# Shaping a minibinder for holo-[acyl-carrier-protein] synthase

The target, bacterial holo-[acyl-carrier-protein] synthase: MITGSGIDIVEIKRLQQAIERWGDAFLKKVFTDKELAYSQGKRYPLQHLAARFAAKEAVFKAFGTNPKLNFKDIEISNDSYGRPYCSIKENMSPILLSMSHSHEYAVASAIIQEKKR

The starting binder, 73 residues long: MLERLIRRVRRLVRRYDDPDLRRALRILEAIRRAGEPDADLSHVVNSAASVISRTDDPELIEALYEIVDEVLQ

Structure prediction before any mutation:
């Protein structure tokens, strides 16, 4: 059973402007160290950061905007096949994540499923 | 700082009726009701950045920059 869903779209240029304005303070408030390191190792780091930002927001929305859930608690990673997945501390609900981007935008969707008994 | 943020975000919600700003306001109000003055407020930064990333309204962008400036200190 689906218990929640979320979607988000991010204009990459505006994320770049936010990073330029606030630097490390913004990056460390939004992204985990693992997410930053992953993106820095890519040919187009900003596209990967924007995809992660969209994914974190989509997941956050899918959980119904819980005030106890911090954005950094939602960590976006890639498996050995390059597929994105989401990790949340102490979360047992399956999260289905999909992401895509162009030169201008990143988009992500998240579906929260009921955990099995 | 929490009360000031609530007033500023509420004013923006009234003027622009943006769903991400409405969500941010609901979270801020929940934090106030829970009595958690040291809450992370990262959701304010994220919601503001999301709105900034998709609007062309210069007054809204500037207001959100000011809100994020205050939270990031």
């Amino acid at each position: 059973m689906i218990t929640g869903s979320g979607i988000d779209i991010v204009e990459i240029k505006r994320l770049q402007q936010a990073i330029e304005r606030w630097g490390d303070a913004f990056l460390k408030k939004v992204f985990t160290d693992k997410e930053l390191a992953y993106s820095q190792g890519k040919r187009y780091p900003l596209q990967h950061l924007a995809a992660r930002f969209a994914a974190k927001e989509a997941v956050f929305k899918a959980f119904g905007t819980n005030p106890k859930l911090n954005f950094k608690d939602i960590e976006i990673s890639n498996d050995s096949y390059g597929r994105p997945y989401c990790s949340i501390k102490e979360n047992m609900s399956p999260i289905l994540l999909s992401m895509s981007h162009s030169h201008e935008y990143a988009v992500a969707s998240a579906i929260i499923q009921e955990k099995k008994r | 700082m929490l009360e000031r943020l609530i007033r500023r975000v509420r004013r923006l919600v009234r003027r622009y009726d943006d769903p991400d700003l409405r969500r941010a306001l609901r979270i801020l109000e929940a934090i106030r009701r829970a009595g958690e003055p040291d809450a992370d407020l990262s959701h304010v930064v994220n919601s503001a950045a999301s709105v900034i990333s998709r609007t062309d309204d210069p007054e809204l962008i500037e207001a959100l920059y000011e809100i994020v400036d205050e939270v990031l200190q």

The target site offers aromatic side chains on helices (W22, F26, F53, F60), a strand from D8 to E11, and a loop around P67. Charged residues, including R14, R21, K29 and E57, lie among them. The binder meets this surface with helices 2, 3 and 4 and their connecting loops.

Every structure here is computed, and every effect on binding is judged from the modelled interface rather than measured. Each variant makes a swap in the working design, the best one so far.

## 1. R23E

Q: Binder R23, on helix 2, forms a salt bridge with target E57 and rests against T65 and the similarly charged K61. Is complex formation predicted to be favoured or disfavoured by R23E?

A: Neither, and R23 stays. The glutamate touches target F60 and hydrogen-bonds to T65. Losing the salt bridge may be balanced by these contacts and by relief from repulsion.

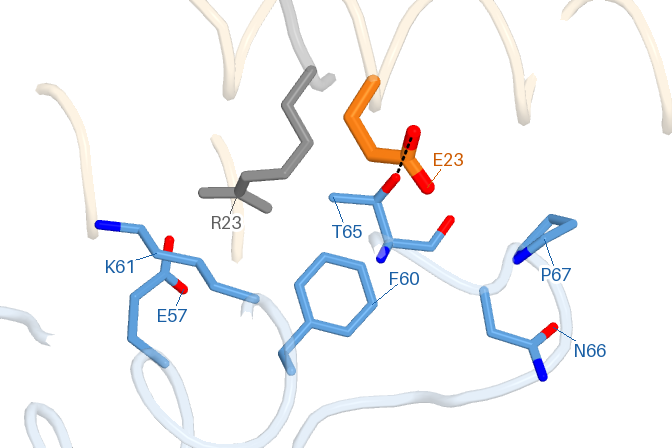
R23E, with the old side chain in gray, the new in orange, and target residues including E57, F60, K61 and T65 in blue. Here and below, any dashes link polar atoms that lie close in one sampled model; a bond that most other predictions lack is treated as absent in the text.

## 2. V68Y

Q: Binder V68, on helix 4, sits against target W22. What's the predicted binding verdict on V68Y?

A: Unfavourable: weaker binding is expected, so V68 stays. The tyrosine cannot be placed reliably, leaving no contacts to interpret. Its ring may simply be too large for the space.

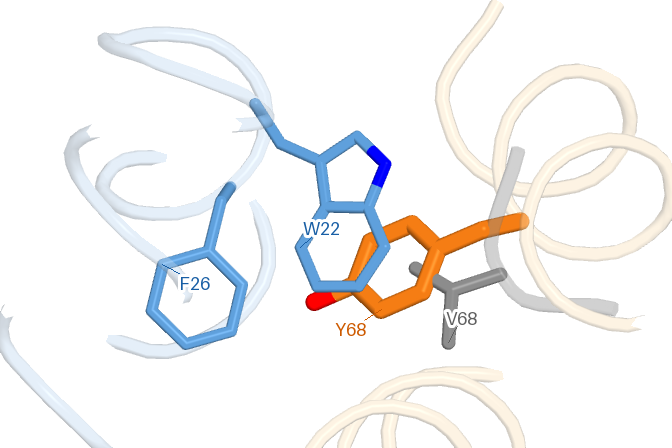
V68Y beside target W22 and F26.

## 3. S53V

Q: Binder S53, on helix 3, touches target V10, and its backbone hydrogen-bonds to that of target E11. Weaker or stronger in the prediction: the binder with S53V?

A: Stronger, and S53V enters the working design. Valine keeps both interactions and also reaches target R14 and L15. Although some contacts shift elsewhere, the likely gain is a branched, nonpolar side chain covering a patch that serine leaves partly bare.

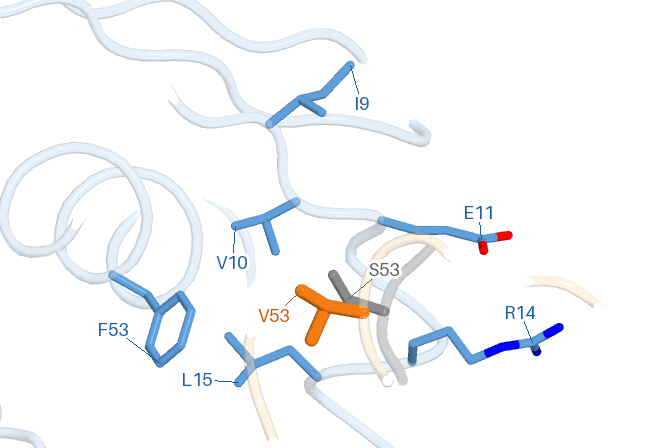
S53V among target V10, E11, R14 and L15.

## 4. I27L

Q: Binder I27, on helix 2, leans on target F60. After I27L, how well is this binder expected to bind?

A: Probably about as well as before, so the swap is not kept. Leucine touches target P67 instead, apparently trading one hydrophobic contact for another of similar worth.

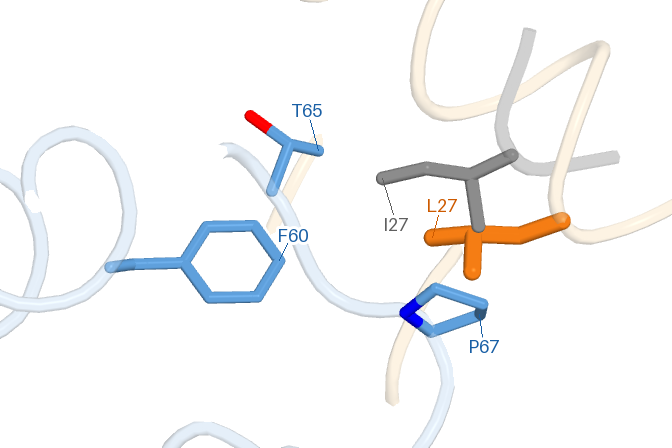
I27L near target F60, T65 and P67.

## 5. L72V

Q: Binder L72, on helix 4, nestles among target W22, A25, F26 and K29. Is modelled complex formation favoured or disfavoured by L72V?

A: Disfavoured, and L72 stays. Valine still meets target A25 and K29 but loses the aromatic rings, and binder D40 loses its salt bridge to target K29. The shorter side chain probably underfills this hydrophobic patch.

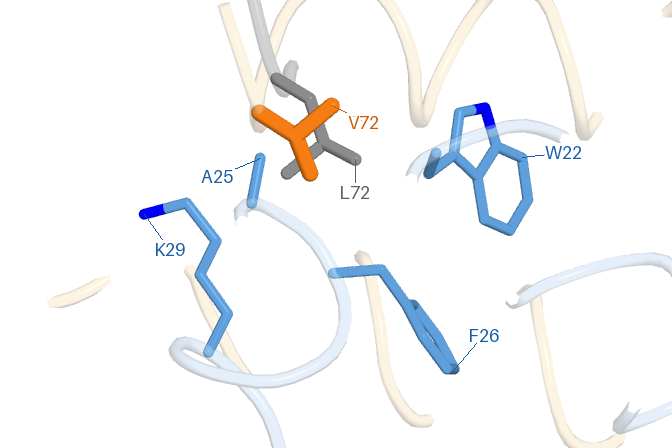
L72V against target W22, A25, F26 and K29.

## 6. H43Y

Q: Binder H43, on helix 3, touches target F60 and P67 and hydrogen-bonds to the P67 backbone. What's the computed binding verdict on H43Y?

A: Indifferent: no real change, so H43 remains. Tyrosine lies along target P67, L69 and N70, bonding to the backbones of P67 and L69, but leaves F60. Hydrogen bonds to a loop may gain little when they replace bonds to water.

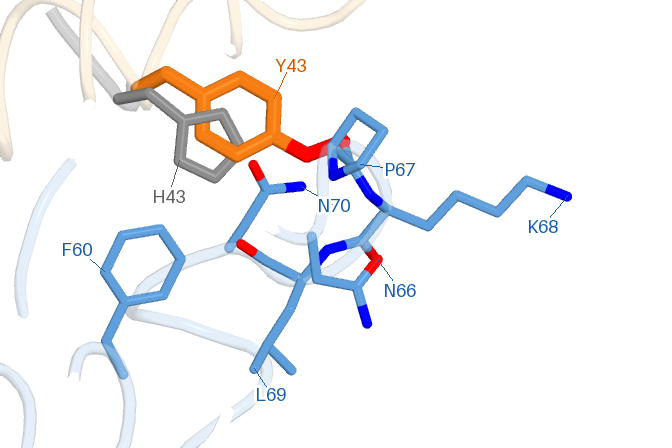
H43Y beside target F60, P67, L69 and N70.

## 7. I61R

Q: Binder I61, on helix 4, only grazes target R14. Weaker or stronger, as modelled: the binder with I61R?

A: Stronger, and I61R is carried forward. The new arginine lies against target R14 despite their like charges, while binder T55 and D56 lose their bonds to that residue. Packing grows elsewhere, including binder V53 against target F53. These contacts do not clearly explain the gain; perhaps a flexible, polar side chain suits this position better than a hydrophobic one.

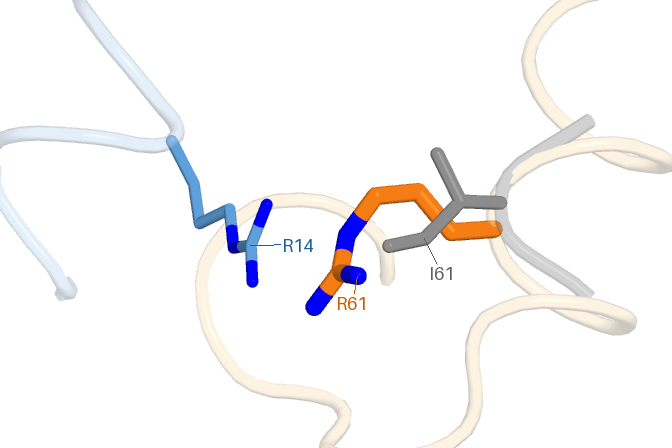
I61R next to target R14.

## 8. I27R

Q: Binder I27 now contacts target F60, T65 and P67. After I27R, how well is this binder predicted to bind?

A: Probably better than before, and I27R joins the working design. Arginine hydrogen-bonds to target N70 and the L69 backbone. Elsewhere, binder S42 and N46 gain hydrogen bonds to target K29, while binder D20 loses its salt bridge to target K61. Since leucine changes little here, the benefit plausibly comes from a long side chain bringing hydrogen-bond donors to the loop.

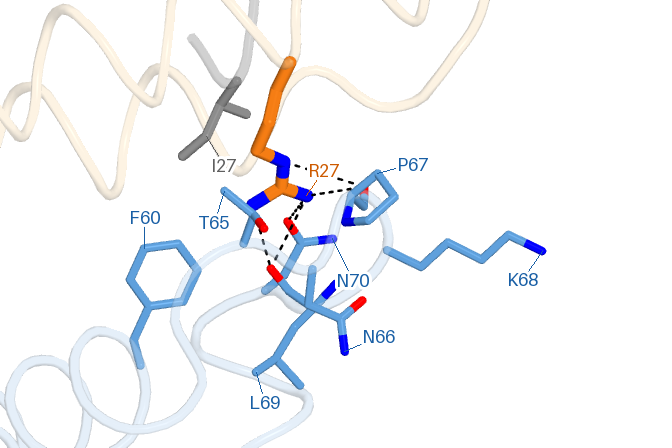
I27R with target F60 and the stretch from T65 to N70.

## 9. S50A

Q: In the working design, S50 on helix 3 hydrogen-bonds to target E57. Does the prediction favour or disfavour complex formation with S50A?

A: It favours it, and S50A is kept. Alanine fits against target F53 and E57, and binder R27 gains contact with target K68. A methyl group probably suits the aromatic neighbour better than a hydroxyl, which is costly to strip of water. Alanine may also steady the helix.

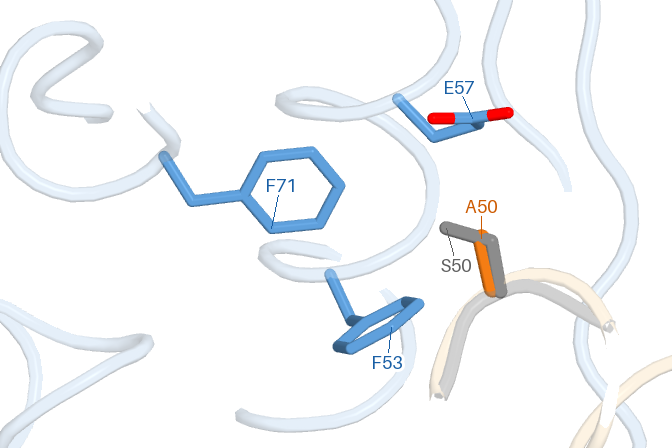
S50A among target F53, E57 and F71.

## 10. H43F

Q: Binder H43 now only brushes target N70. What's the predicted binding verdict on H43F?

A: Indifferent: no real change, and H43 stays. Phenylalanine makes the same glancing contact, and the salt bridge from binder D40 to target K29 disappears without evident cost. Together with H43Y, this suggests that the choice of ring matters little here.

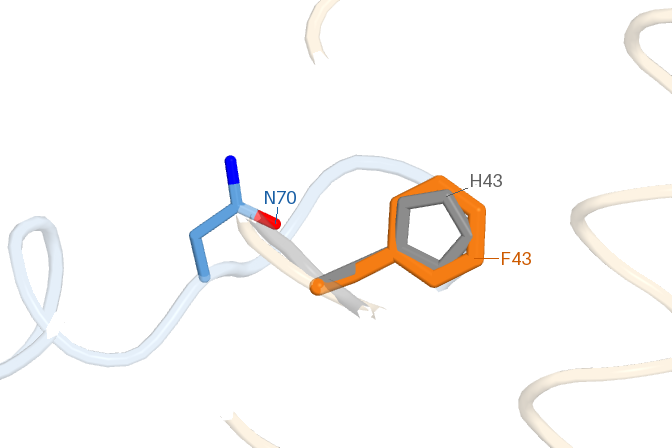
H43F near target N70.

## 11. R61Q

Q: Binder R61 rests against target R14, positive charge beside positive charge. Weaker or stronger in the prediction: the binder with R61Q?

A: Neither, so R61 remains. Glutamine keeps the packing, removes the like-charge pairing and hydrogen-bonds to target R14, as the backbone of binder T55 does again. The tie suggests that a flexible, polar side chain is enough here, with or without a charge.

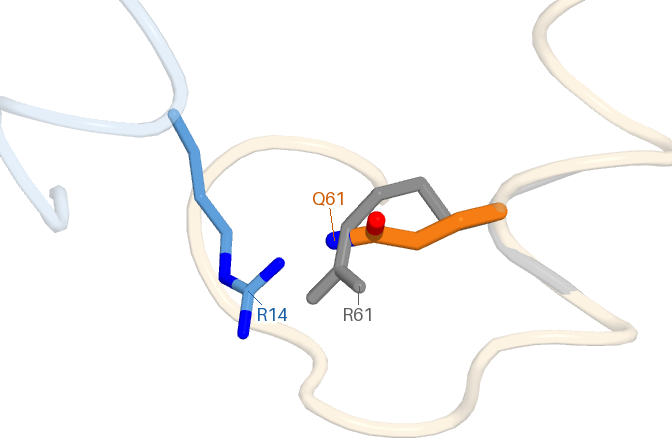
R61Q next to target R14.

## 12. R54H

Q: Binder R54, on helix 3, sits near another positive residue, target K61. After R54H, how well is this binder expected to bind?

A: Probably less well than before, and R54 stays. Histidine hydrogen-bonds to target D8 and the I9 backbone and presses against I9, while binder A50 loses contact with target E57. The new bonds may come at the expense of how helix 3 sits, though the contacts alone do not settle this.

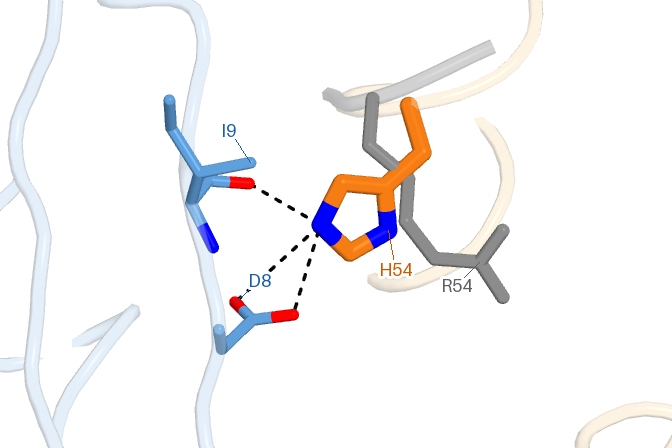
R54H beside target D8 and I9.

## 13. L72W

Q: Binder L72 still lies among target W22, A25, F26 and K29. Is complex formation predicted to be favoured or disfavoured by L72W?

A: Strongly disfavoured, so L72 is retained. Tryptophan touches the same residues, but binder D40 and N46 lose their bonds to target K29, and binder V45 comes off target F26. The bulky ring probably pushes neighbouring parts of the interface apart.

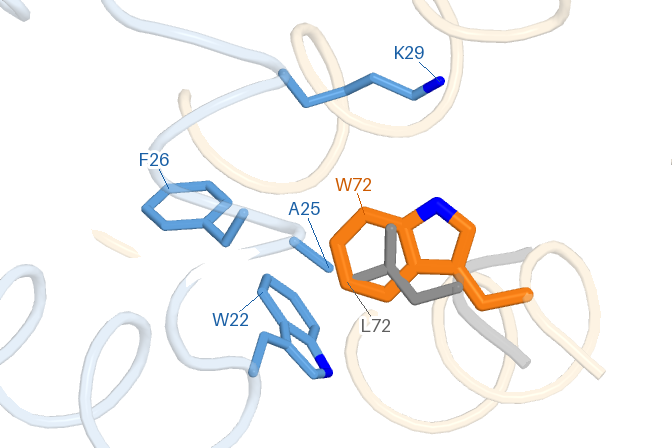
L72W against target W22, A25, F26 and K29.

## 14. D69L

Q: Binder D69, on helix 4, makes a salt bridge with target R21 and a hydrogen bond to target W22. What's the modelled binding verdict on D69L?

A: Very unfavourable: much weaker predicted binding, and D69 stays. Leucine can make neither bond and hardly reaches target W22. A new salt bridge from binder E62 to target R21 does not make up the loss, suggesting that the carboxylate's exact placement matters.

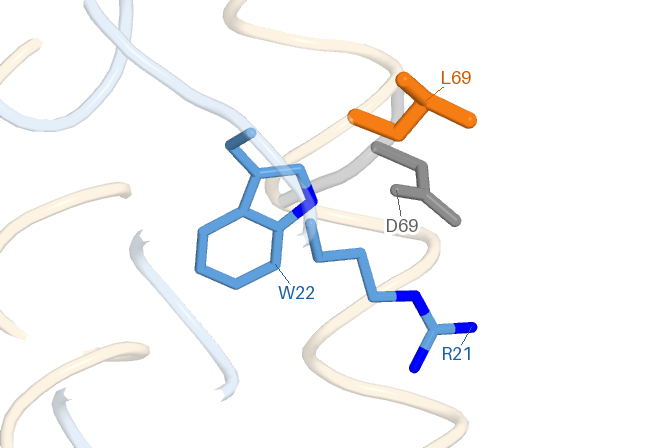
D69L beside target R21 and W22.

## 15. R61W

Q: Binder R61 still has target R14 as its partner. Weaker or stronger, as computed: the binder with R61W?

A: Weaker, and the swap is dropped. Tryptophan also lies against target R14, and binder D40 gains a hydrogen bond to target N70, so the contacts offer no clear cause. Across the variants here, polar arginine and glutamine seem to suit better than hydrophobic isoleucine and tryptophan.

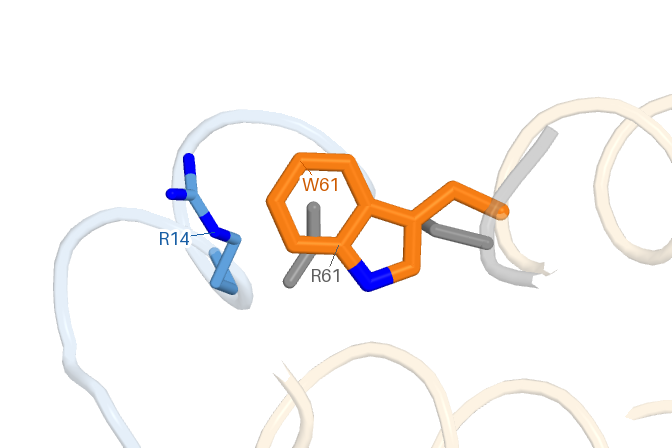
R61W next to target R14.

## 16. D40N

Q: Binder D40, in the loop before helix 3, forms a salt bridge with target K29. After D40N, how well is this binder predicted to bind?

A: Probably less well than before, so D40 stays. Asparagine finds no lasting partner, and binder R27 slips off target K68. The negative charge probably helps near target K29. H43F loses the same bridge without penalty, however, so the charge may matter more than that exact pairing.

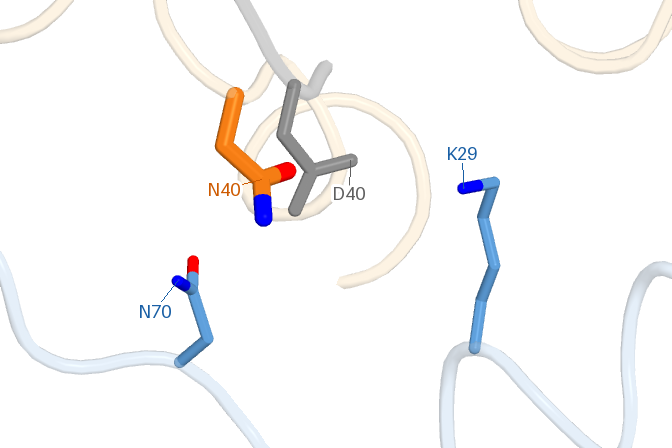
D40N near target K29 and N70.

## 17. D20H

Q: Binder D20, on helix 2, lies close to the similarly negative target E57. Is modelled complex formation favoured or disfavoured by D20H?

A: Disfavoured, and D20 remains. Histidine touches and hydrogen-bonds to target E57, and binder R54 gains a salt bridge to target D8. But binder A50 loses its packing against target F53 and E57, which may outweigh those gains.

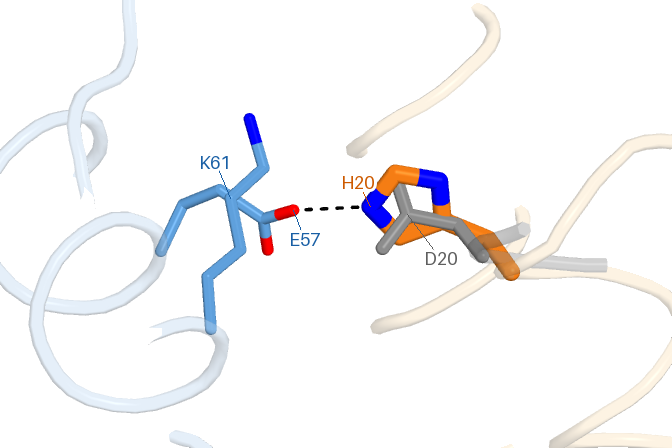
D20H beside target E57 and K61.

## 18. L72R

Q: Binder L72 covers target W22, A25, F26 and K29. What's the predicted binding verdict on L72R?

A: Very unfavourable: far weaker binding is expected, and L72 stays. Arginine holds on only to target W22, touching it and bonding to its backbone, while binder D40 and N46 lose their bonds to target K29. A positive charge probably fits poorly on a hydrophobic patch beside a lysine.

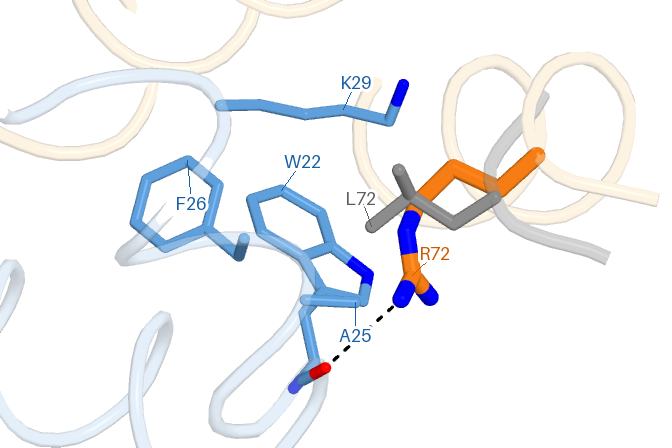
L72R against target W22, A25, F26 and K29.

## The resulting design

The best design carries I27R/S50A/S53V/I61R. It is predicted to bind far better than the starting binder, and its interface is modelled with confidence.

Its sequence: MLERLIRRVRRLVRRYDDPDLRRALRRLEAIRRAGEPDADLSHVVNSAAAVIVRTDDPELREALYEIVDEVLQ

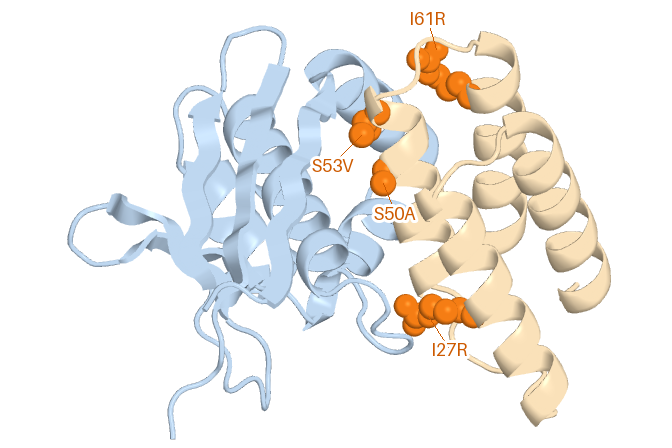
The whole final complex, with the target in pale blue, the binder in pale orange and the I27R/S50A/S53V/I61R side chains as orange spheres.

## What this target wants

The predictions favour nonpolar side chains of the right size at the heart of the interface. On binder helix 3, that means alanine at 50 against target F53, and valine at 53 against target V10, R14, L15 and F53. On helix 4, it means valine at 68 beside target W22, and leucine at 72 reaching both W22 and F26.

Around this core, they favour well-placed polar groups: binder D69 for target R21 and W22, binder D40 near target K29, and binder R27 reaching the target loop from P67 to N70. Binder position 61 does best with a flexible, polar residue such as arginine or glutamine, while positions 23 and 43 tolerate the swaps tried.

The largest predicted penalties come from bulk or positive charge at binder position 72 and from replacing D69 with leucine. Shortening L72, neutralising D40 and putting large rings at 61 or 68 are also disfavoured. So is histidine at binder position 20 or 54, even though it relieves a like-charge pairing and adds hydrogen bonding. A new contact has to be weighed against the packing that is lost around it.